The target is protein GrpE from Dehalococcoidia: MTKDKKRKNPDDKELKNEQPEANESSEADNAEAEVKSEAETYLDNWKRAQADFINYKRRSELEKEDTIKFGNTVLIRELLPVLDDLQRALGSIPQEISDIPWVEGIRLIERKFNKSLESQGVKEIKTEGEAFDPNVHEAVLHVDGADGMVVKELQKGYKLYDRVIRPAMVTVGNGK

The starting design is a 75-residue minibinder: SLKKIIKRLKKAYKKLEKAIEKLKKENEGDPDDEHIKKFLKKLEQMAADIKGHIKDLEEFMKLMKKYEKKKKKKH

Co-folded model of the target and the binder:
């Protein structure tokens, strides 16, 4: 007899059957079949980070704080190439015109961009005068210079709080 | 070039605005969750900053064009 009670009333079953589900599922399945994932792989990682945060409600309090700190990591990494391009443009300004007021204007923009990242917890990885450290640096080339020391920074690296989100690309001394 | 930088920023801004809207809708069931509020505030700050950077760069491009015109007229 106990199983008959589990079959609660046919009303619940019939309500399920009377749902007009065919329209909704067929439209959703049909309309959005194609996505150009290869062109937007970077942005797809961003979407995944968002979904992870949405599921956060059921996690422990300590895990929630980590998600707040690092949930925007993918977005921050998306902005780093923009900052690189801006810094490259600044580095290509001829010394002869470096004092012109509009050149100072773009330097201010670069500083404001850096400050925006700092407010999110982003810090530059130090390279000048540092010994090579594989935890925060990536050696691209060995060149003449003090053995095991960073000689030149080729691309800035960044940390978000205590995590390396992009290592600094450097050249390292070979001892001569 | 500045045009390439502005284009990249506009793309990031659009994606971020969509993410903020989506997170707000997912949060309607628990609007007092302090962790979600903190994360939304961080994302909204980034969106405001990116929008400001786009505006700054567009104004800078206008100044560059004026400087180029003045340089040509000195000849």
């Amino acid at each position: 007899m106990t199983k008959d009670k589990k079959r609660k009333n046919p009303d619940d079953k019939e309500l399920k059957n009377e749902q007009p589900e065919a329209n909704e599922s067929s439209e959703a399945d049909n309309a959005e079949a194609e996505v150009k994932s290869e062109a937007e792989t970077y942005l797809d990682n961003w979407k995944r980070a968002q979904a992870d945060f949405i599921n956060y409600k059921r996690r422990s309090e300590l895990e929630k704080e980590d998600t707040i700190k690092f949930g925007n990591t993918v977005l921050i990494r998306e902005l780093l190439p923009v900052l690189d391009d801006l810094q490259r443009a600044l580095g290509s300004i001829p010394q002869e015109i470096s004092d012109i007021p509009w050149v100072e204007g773009i330097r201010l923009i670069e500083r404001k961009f850096n400050k925006s990242l700092e407010s999110q917890g982003v810090k530059e990885i130090k390279t000048e005068g540092e010994a090579f450290d594989p935890n925060v640096h990536e050696a691209v080339l060995h060149v003449d210079g003090a053995d095991g020391m960073v000689v030149k920074e080729l691309q800035k690296g960044y940390k978000l709080y205590d995590r390396v989100i992009r290592p600094a690309m450097v050249t390292v001394g070979n001892g001569k | 070039s500045l045009k390439k930088i502005i284009k990249r920023l506009k793309k990031a801004y659009k994606k971020l605005e969509k993410a903020i809207e989506k997170l707000k809708k997912e949060n309607e069931g628990d609007p007092d969750d302090e962790h979600i509020k903190k994360f939304l505030k961080k994302l909204e700050q980034m969106a405001a900053d990116i929008k400001g950077h786009i505006k700054d760069l567009e104004e800078f491009m206008k100044l560059m064009k004026k400087y180029e015109k003045k340089k040509k007229k000195k000849h």

All structures and binding outcomes here were predicted computationally, not measured.

## Step 1: Phe39 to Tyr, Tyr67 to Trp

With Phe39 to Tyr and Tyr67 to Trp in place, predicted binding rose. Both sit in the binder's second helix. Tyr39 stayed against the target's Ile68 and Gly71 and lost Phe53, but hydrogen-bonded to the Gly71 backbone. Trp67 offered a broader ring to the same nonpolar target residues, Ile100 and Trp102. Either could have helped, and this design became the template for further edits.

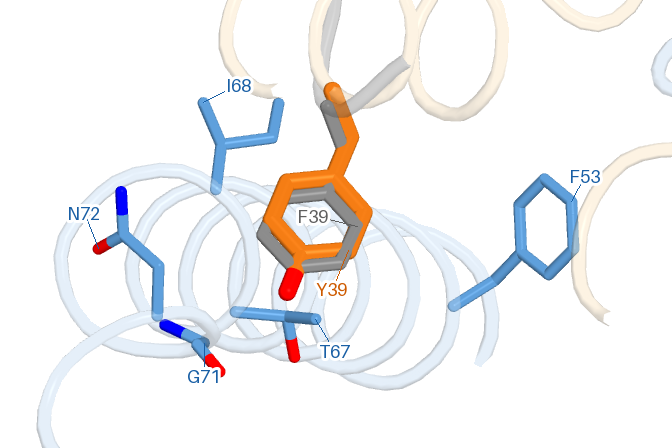
Phe39 to Tyr near target Ile68 and Gly71, with the old side chain gray, the new one orange and target residues blue. Only one of the repeated predictions is pictured each time, with dashes for its possible hydrogen bonds; the discussion ignores those that don't recur across predictions.

## Step 2: Asp49 to Phe, Trp67 to Met

The variant with Asp49 to Phe and Trp67 to Met was predicted to bind worse. Phe49 reached the target's Leu79, Phe113 and Leu117 but gave up aspartate's hydrogen bond to Ser116. Met67 only grazed target Trp102, which binder Met64 also lost. The new hydrophobic contact apparently could not offset these losses, so the template stayed.

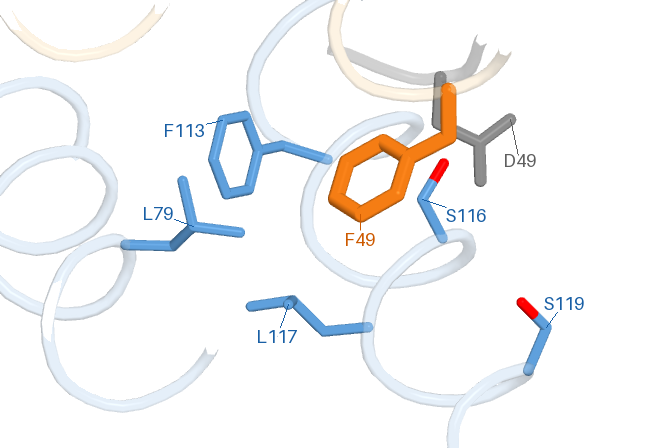
Asp49 to Phe among target Leu79, Phe113, Ser116 and Leu117.

## Step 3: Lys42 to Ile

Swapped into the template, Lys42 to Ile impaired predicted binding and was dropped. The lysine had hydrogen-bonded to the backbone of target Ile68 and Lys69, and through its own backbone to Gln120. Isoleucine made only glancing contact. This second-helix position probably needs lysine's reach and polar tip.

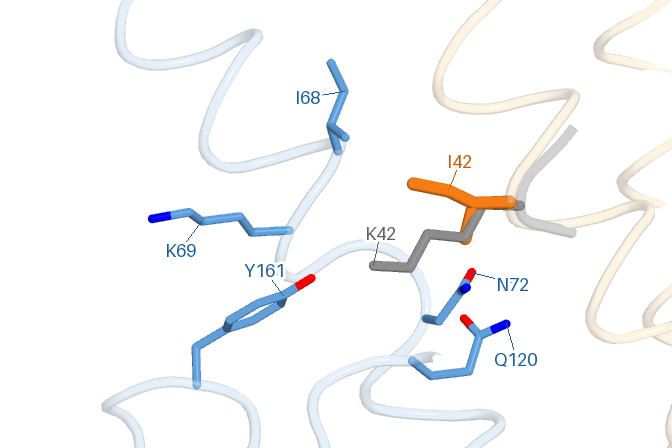
Lys42 to Ile near target Ile68, Lys69 and Gln120.

## Step 4: His53 to Leu

His53 to Leu came out as probably tighter than the template in the prediction, and was carried forward. Leucine kept histidine's contacts with target Lys112 and Phe113 while giving up a hydrogen bond to Ser116. A nonpolar side chain likely suits the phenyl ring and the lysine's hydrocarbon stem well enough to outweigh that bond.

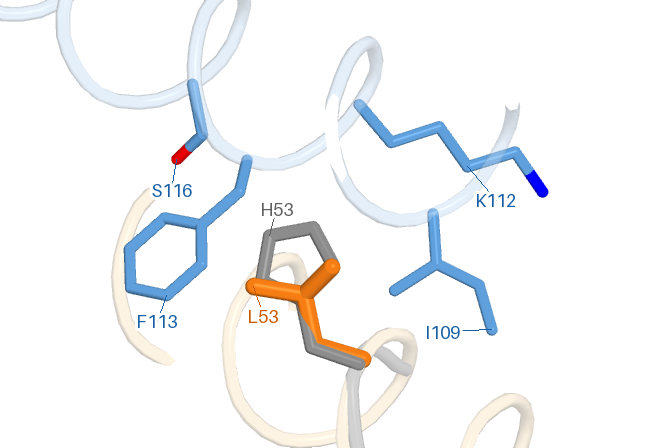
His53 to Leu beside target Lys112, Phe113 and Ser116.

## Step 5: Arg8 to Lys, Phe60 to Tyr

When Arg8 to Lys and Phe60 to Tyr were introduced, predicted binding stayed about the same. Lys8, in the first helix, kept target Val82 and formed a salt bridge with Asp85. Tyr60 stayed on target Trp102, trading Ile106 for Gly105 and Ile109. Both edits largely preserved the original chemistry, and neither was kept.

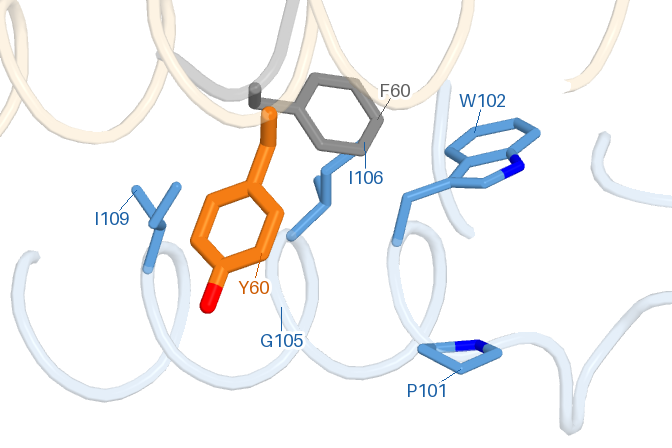
Phe60 to Tyr near target Trp102, Gly105, Ile106 and Ile109.

## Step 6: Arg8 to Pro, Met46 to Glu

With Arg8 to Pro and Met46 to Glu, predicted binding fell sharply, and the pair was discarded. Pro8 still touched target Val82, but proline tends to disrupt helices. Glu46 gained a hydrogen bond to target Asn72, yet lost Ile76 and put a charge against nonpolar Leu75. Either edit could explain the drop.

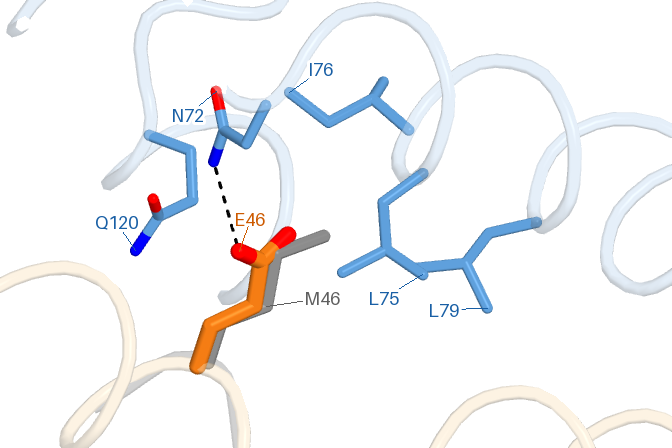
Met46 to Glu near target Asn72, Leu75, Ile76 and Gln120.

## Step 7: Tyr39 to Asp, Leu57 to Phe

Here's the deal with Tyr39 to Asp plus Leu57 to Phe: predicted binding was far worse, so the template stood. The binder could not be placed reliably, leaving no new contacts to interpret. Aspartate removed the ring that had lain against target Ile68 and Gly71, while phenylalanine may have crowded target Ile109, Leu57's partner.

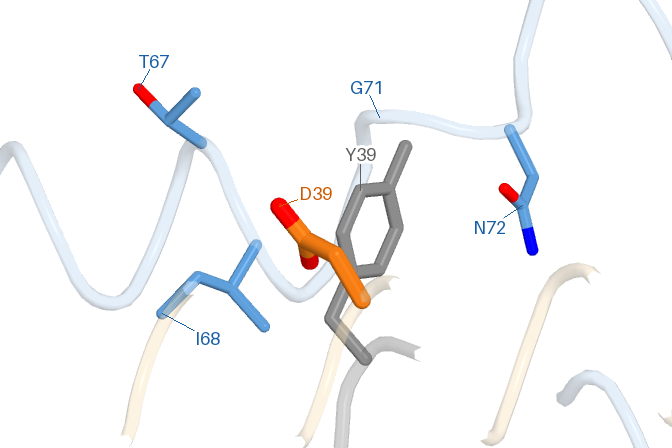
Tyr39 to Asp, shown with target Thr67, Ile68, Gly71 and Asn72.

## Step 8: Leu16 to Ile, Phe60 to Ala

Swapped in together, Leu16 to Ile and Phe60 to Ala greatly boosted predicted binding, giving a new template. Ile16, in the first helix, kept target Leu75. Ala60 only brushed target Trp102 and Ile106, where the ring had rested. Meanwhile binder Leu2 reached target Ile106, and binder Tyr39 traded target Ile68 for Thr67 and a hydrogen bond to Asn72. Removing bulk may have let the helices settle better, but neither edit was tested alone.

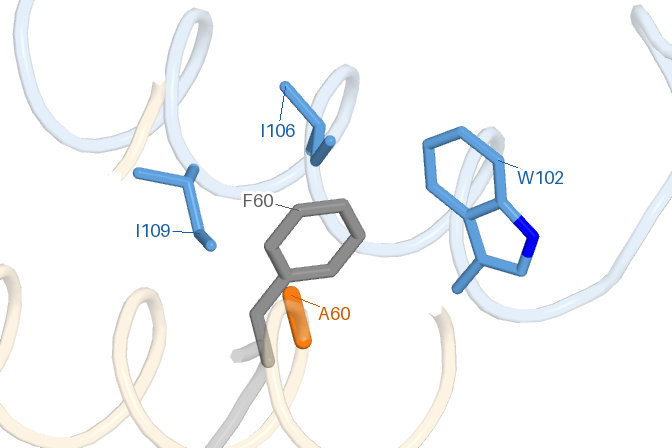
Phe60 to Ala facing target Trp102, Ile106 and Ile109.

## Step 9: Met46 to Leu, Glu68 to Phe

Met46 to Leu with Glu68 to Phe was probably indistinguishable from the template in predicted binding, and was set aside. Leu46 kept target Gln120 and exchanged Asn72 and Leu75 for Leu79, suggesting that another nonpolar residue fits here. Binder position 68 went from no stable contact to skimming target Trp102.

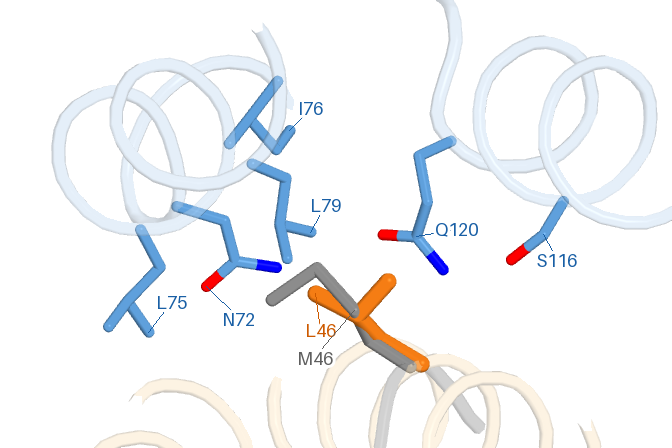
Met46 to Leu among target Asn72, Leu75, Leu79 and Gln120.

## Step 10: Lys15 to Gln, Leu43 to Pro

Introducing Lys15 to Gln and Leu43 to Pro weakened predicted binding, and both were dropped. Neutral Gln15 lost the first helix's salt bridge to target Glu78. Pro43 hardly met target Asn72, leucine's former partner, and binder Tyr39 lost its hold on target Gly71. The missing charge, a distorted second helix or both may have been responsible.

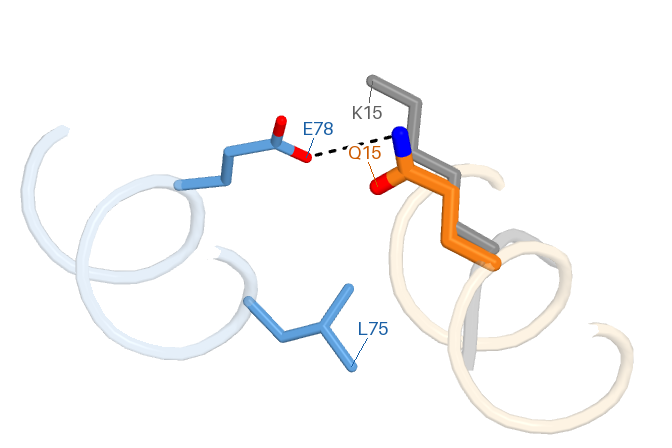
Lys15 to Gln beside target Leu75 and Glu78.

## Step 11: Leu2 to Tyr, Leu9 to Ile

With Leu2 to Tyr and Leu9 to Ile in the first helix, predicted binding stayed level. Tyr2 extended beyond target Ile106 to Ala89 and Trp102, while Ile9 kept Val82 and Phe113. Binder Arg8 lost target Val82, perhaps offsetting the wider coverage. The template was unchanged.

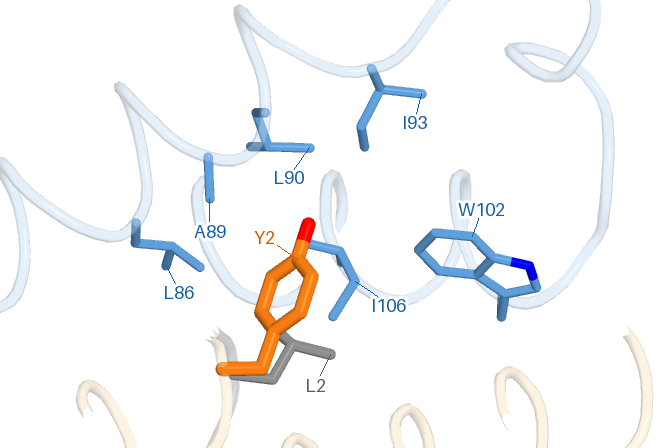
Leu2 to Tyr near target Ala89, Trp102 and Ile106.

## Step 12: Glu34 to Trp, Leu63 to Tyr

The variant with Glu34 to Trp and Leu63 to Tyr was predicted to bind about the same, and was not kept. Glu34 had no lasting partner, and tryptophan merely grazed target Glu61 and Ile68. Tyr63 touched target Trp102 less than leucine had. Neither ring seemed to find a snug site.

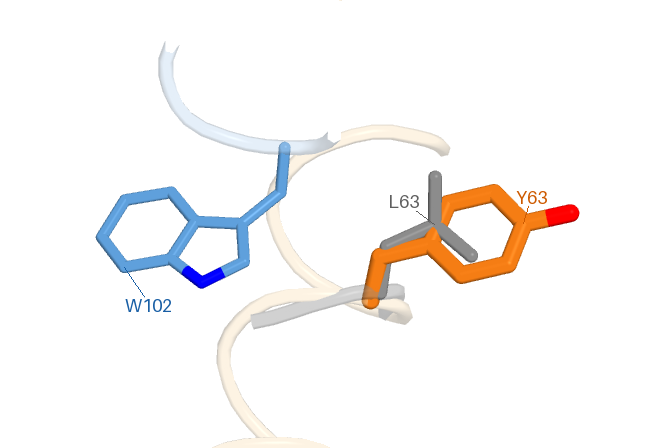
Leu63 to Tyr beside target Trp102.

## Step 13: Leu53 to Ile, Leu63 to Glu

Swapped into the template, Leu53 to Ile and Leu63 to Glu did not appreciably alter predicted binding, and were left out. Ile53 lost target Ile109 but preserved the nonpolar contact with Lys112 and Phe113. Glu63 nearly lost target Trp102, again suggesting that Leu63's contact mattered little.

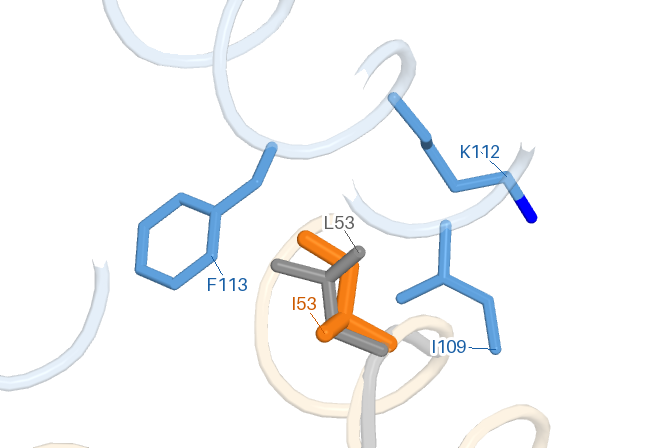
Leu53 to Ile facing target Ile109, Lys112 and Phe113.

## Step 14: Glu34 to Arg, Asp56 to Glu

Glu34 to Arg with Asp56 to Glu looked indistinguishable from the template in the prediction, so neither was adopted. Position 34 still had no consistent target partner. The longer Glu56 lay along target Lys112 while keeping the salt bridge to it and the contact with Ile109, so either acid appeared to serve.

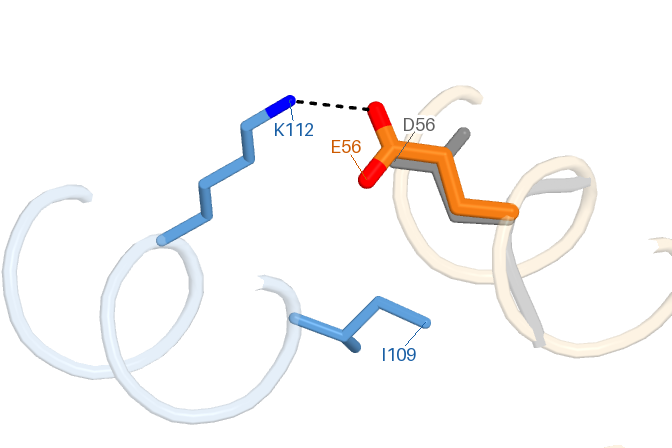
Asp56 to Glu beside target Ile109 and Lys112.

## Step 15: Lys15 to Arg, Glu34 to Gln

When Lys15 to Arg and Glu34 to Gln went in, predicted binding held steady, and the template stayed. Arg15 preserved the positive charge and the salt bridge to target Glu78, and also touched Leu75. Gln34, like glutamate, stayed out of the interface.

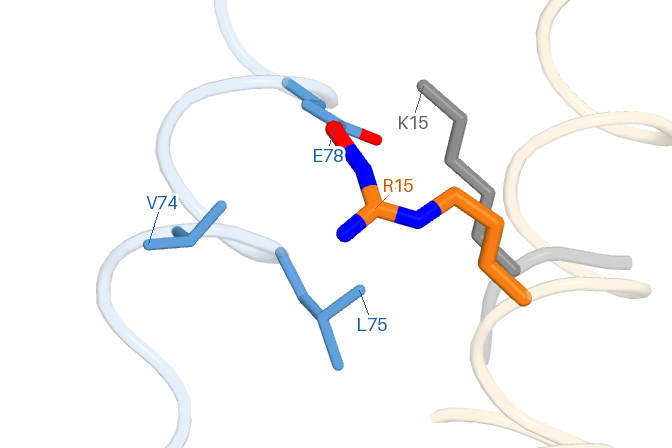
Lys15 to Arg beside target Leu75 and Glu78.

## Step 16: Ala12 to Ile

With Ala12 to Ile in place, predicted binding stayed level, and the edit was not kept. Alanine had scarcely reached target Leu79 from the first helix, whereas isoleucine rested against both Glu78 and Leu79. The contacts do not explain why this brought no gain.

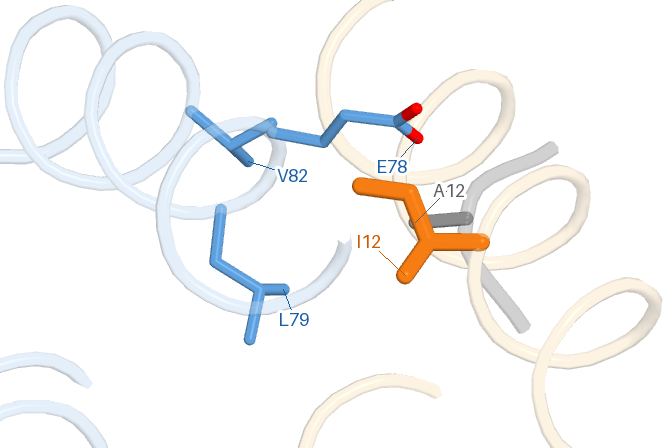
Ala12 to Ile near target Glu78, Leu79 and Val82.

## Step 17: Lys15 to Arg, Lys38 to Leu

Here's the deal with Lys15 to Arg plus Lys38 to Leu: predicted binding was about the same, so the template remained. Arg15 again paired with target Glu78 and reached Leu75. Leu38 leaned on target Ile68 just as lysine had, suggesting that this contact needed only hydrocarbon.

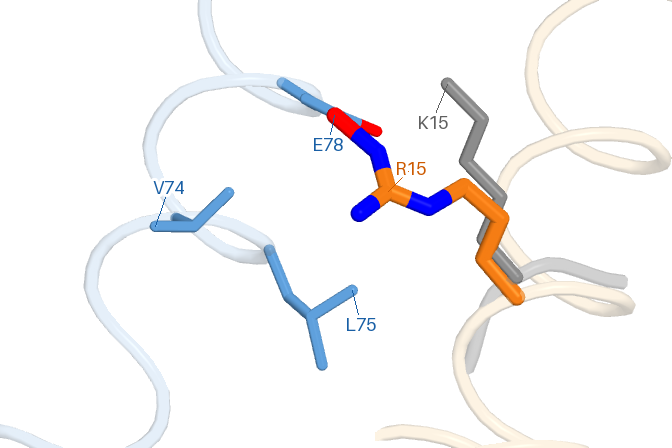
Lys15 to Arg with target Val74, Leu75 and Glu78.

## Step 18: His35 to Ala

Swapped into the template, His35 to Ala left predicted binding essentially unchanged and was not adopted. Alanine kept target Lys64 and gained Ile68, although binder Tyr39, Leu43 and Met46 all lost target Asn72. The histidine ring seemed dispensable.

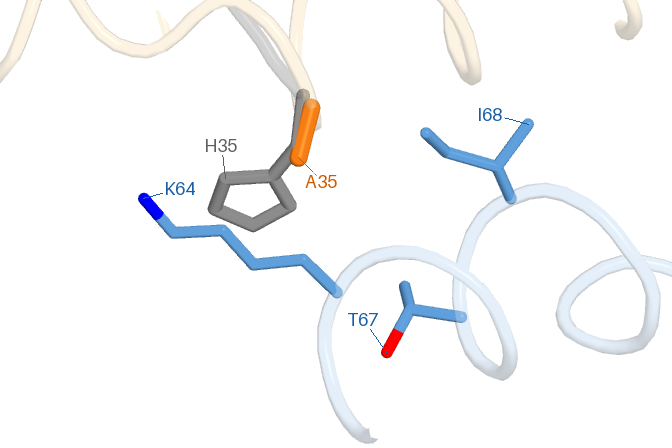
His35 to Ala near target Lys64, Thr67 and Ile68.

## What this target wants

The best design was the template from step 8, carrying Leu16 to Ile, Phe39 to Tyr, His53 to Leu, Phe60 to Ala and Tyr67 to Trp. It was predicted to bind far better than the start, with a confidently modelled interface.

Its sequence is: SLKKIIKRLKKAYKKIEKAIEKLKKENEGDPDDEHIKKYLKKLEQMAADIKGLIKDLEEAMKLMKKWEKKKKKKH

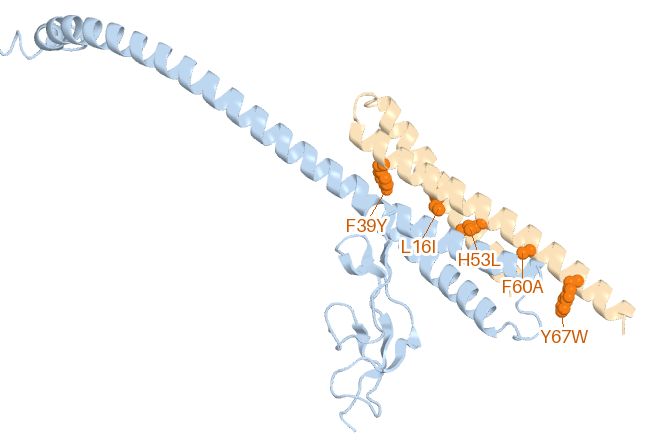
The final complex, with the target pale blue, the binder pale orange and side chains that differ from the start as orange spheres.

The predictions favored nonpolar side chains along the target's hydrophobic surface. Binder positions 9, 16, 46, 50, 53 and 57 covered target Leu75, Leu79, Val82, Ile109 and Phe113, and leucine at 53 was the one gain isolated to a single edit. Near target Trp102, the best combination had tryptophan at binder position 67 and a small residue at 60, though each arrived with another edit.

Around that core, the predictions favored specific polar partners: binder Tyr39 for target Gly71 and Asn72, a long lysine at 42, and Asp49 for target Ser116. The salt bridges used positive residues at binder positions 8 and 15 for target Asp85 and Glu78, and an acid at 56 for target Lys112. Binder positions 34, 35, 38 and 63 tolerated the changes tried.

The predictions argued against isoleucine at binder position 42. On evidence from paired edits, they also disfavored proline within the helices, acids at 39 or 46, and giving up the hydrogen bond at 49 or the charge at 15. Extra bulk that merely added contact earned no predicted gain.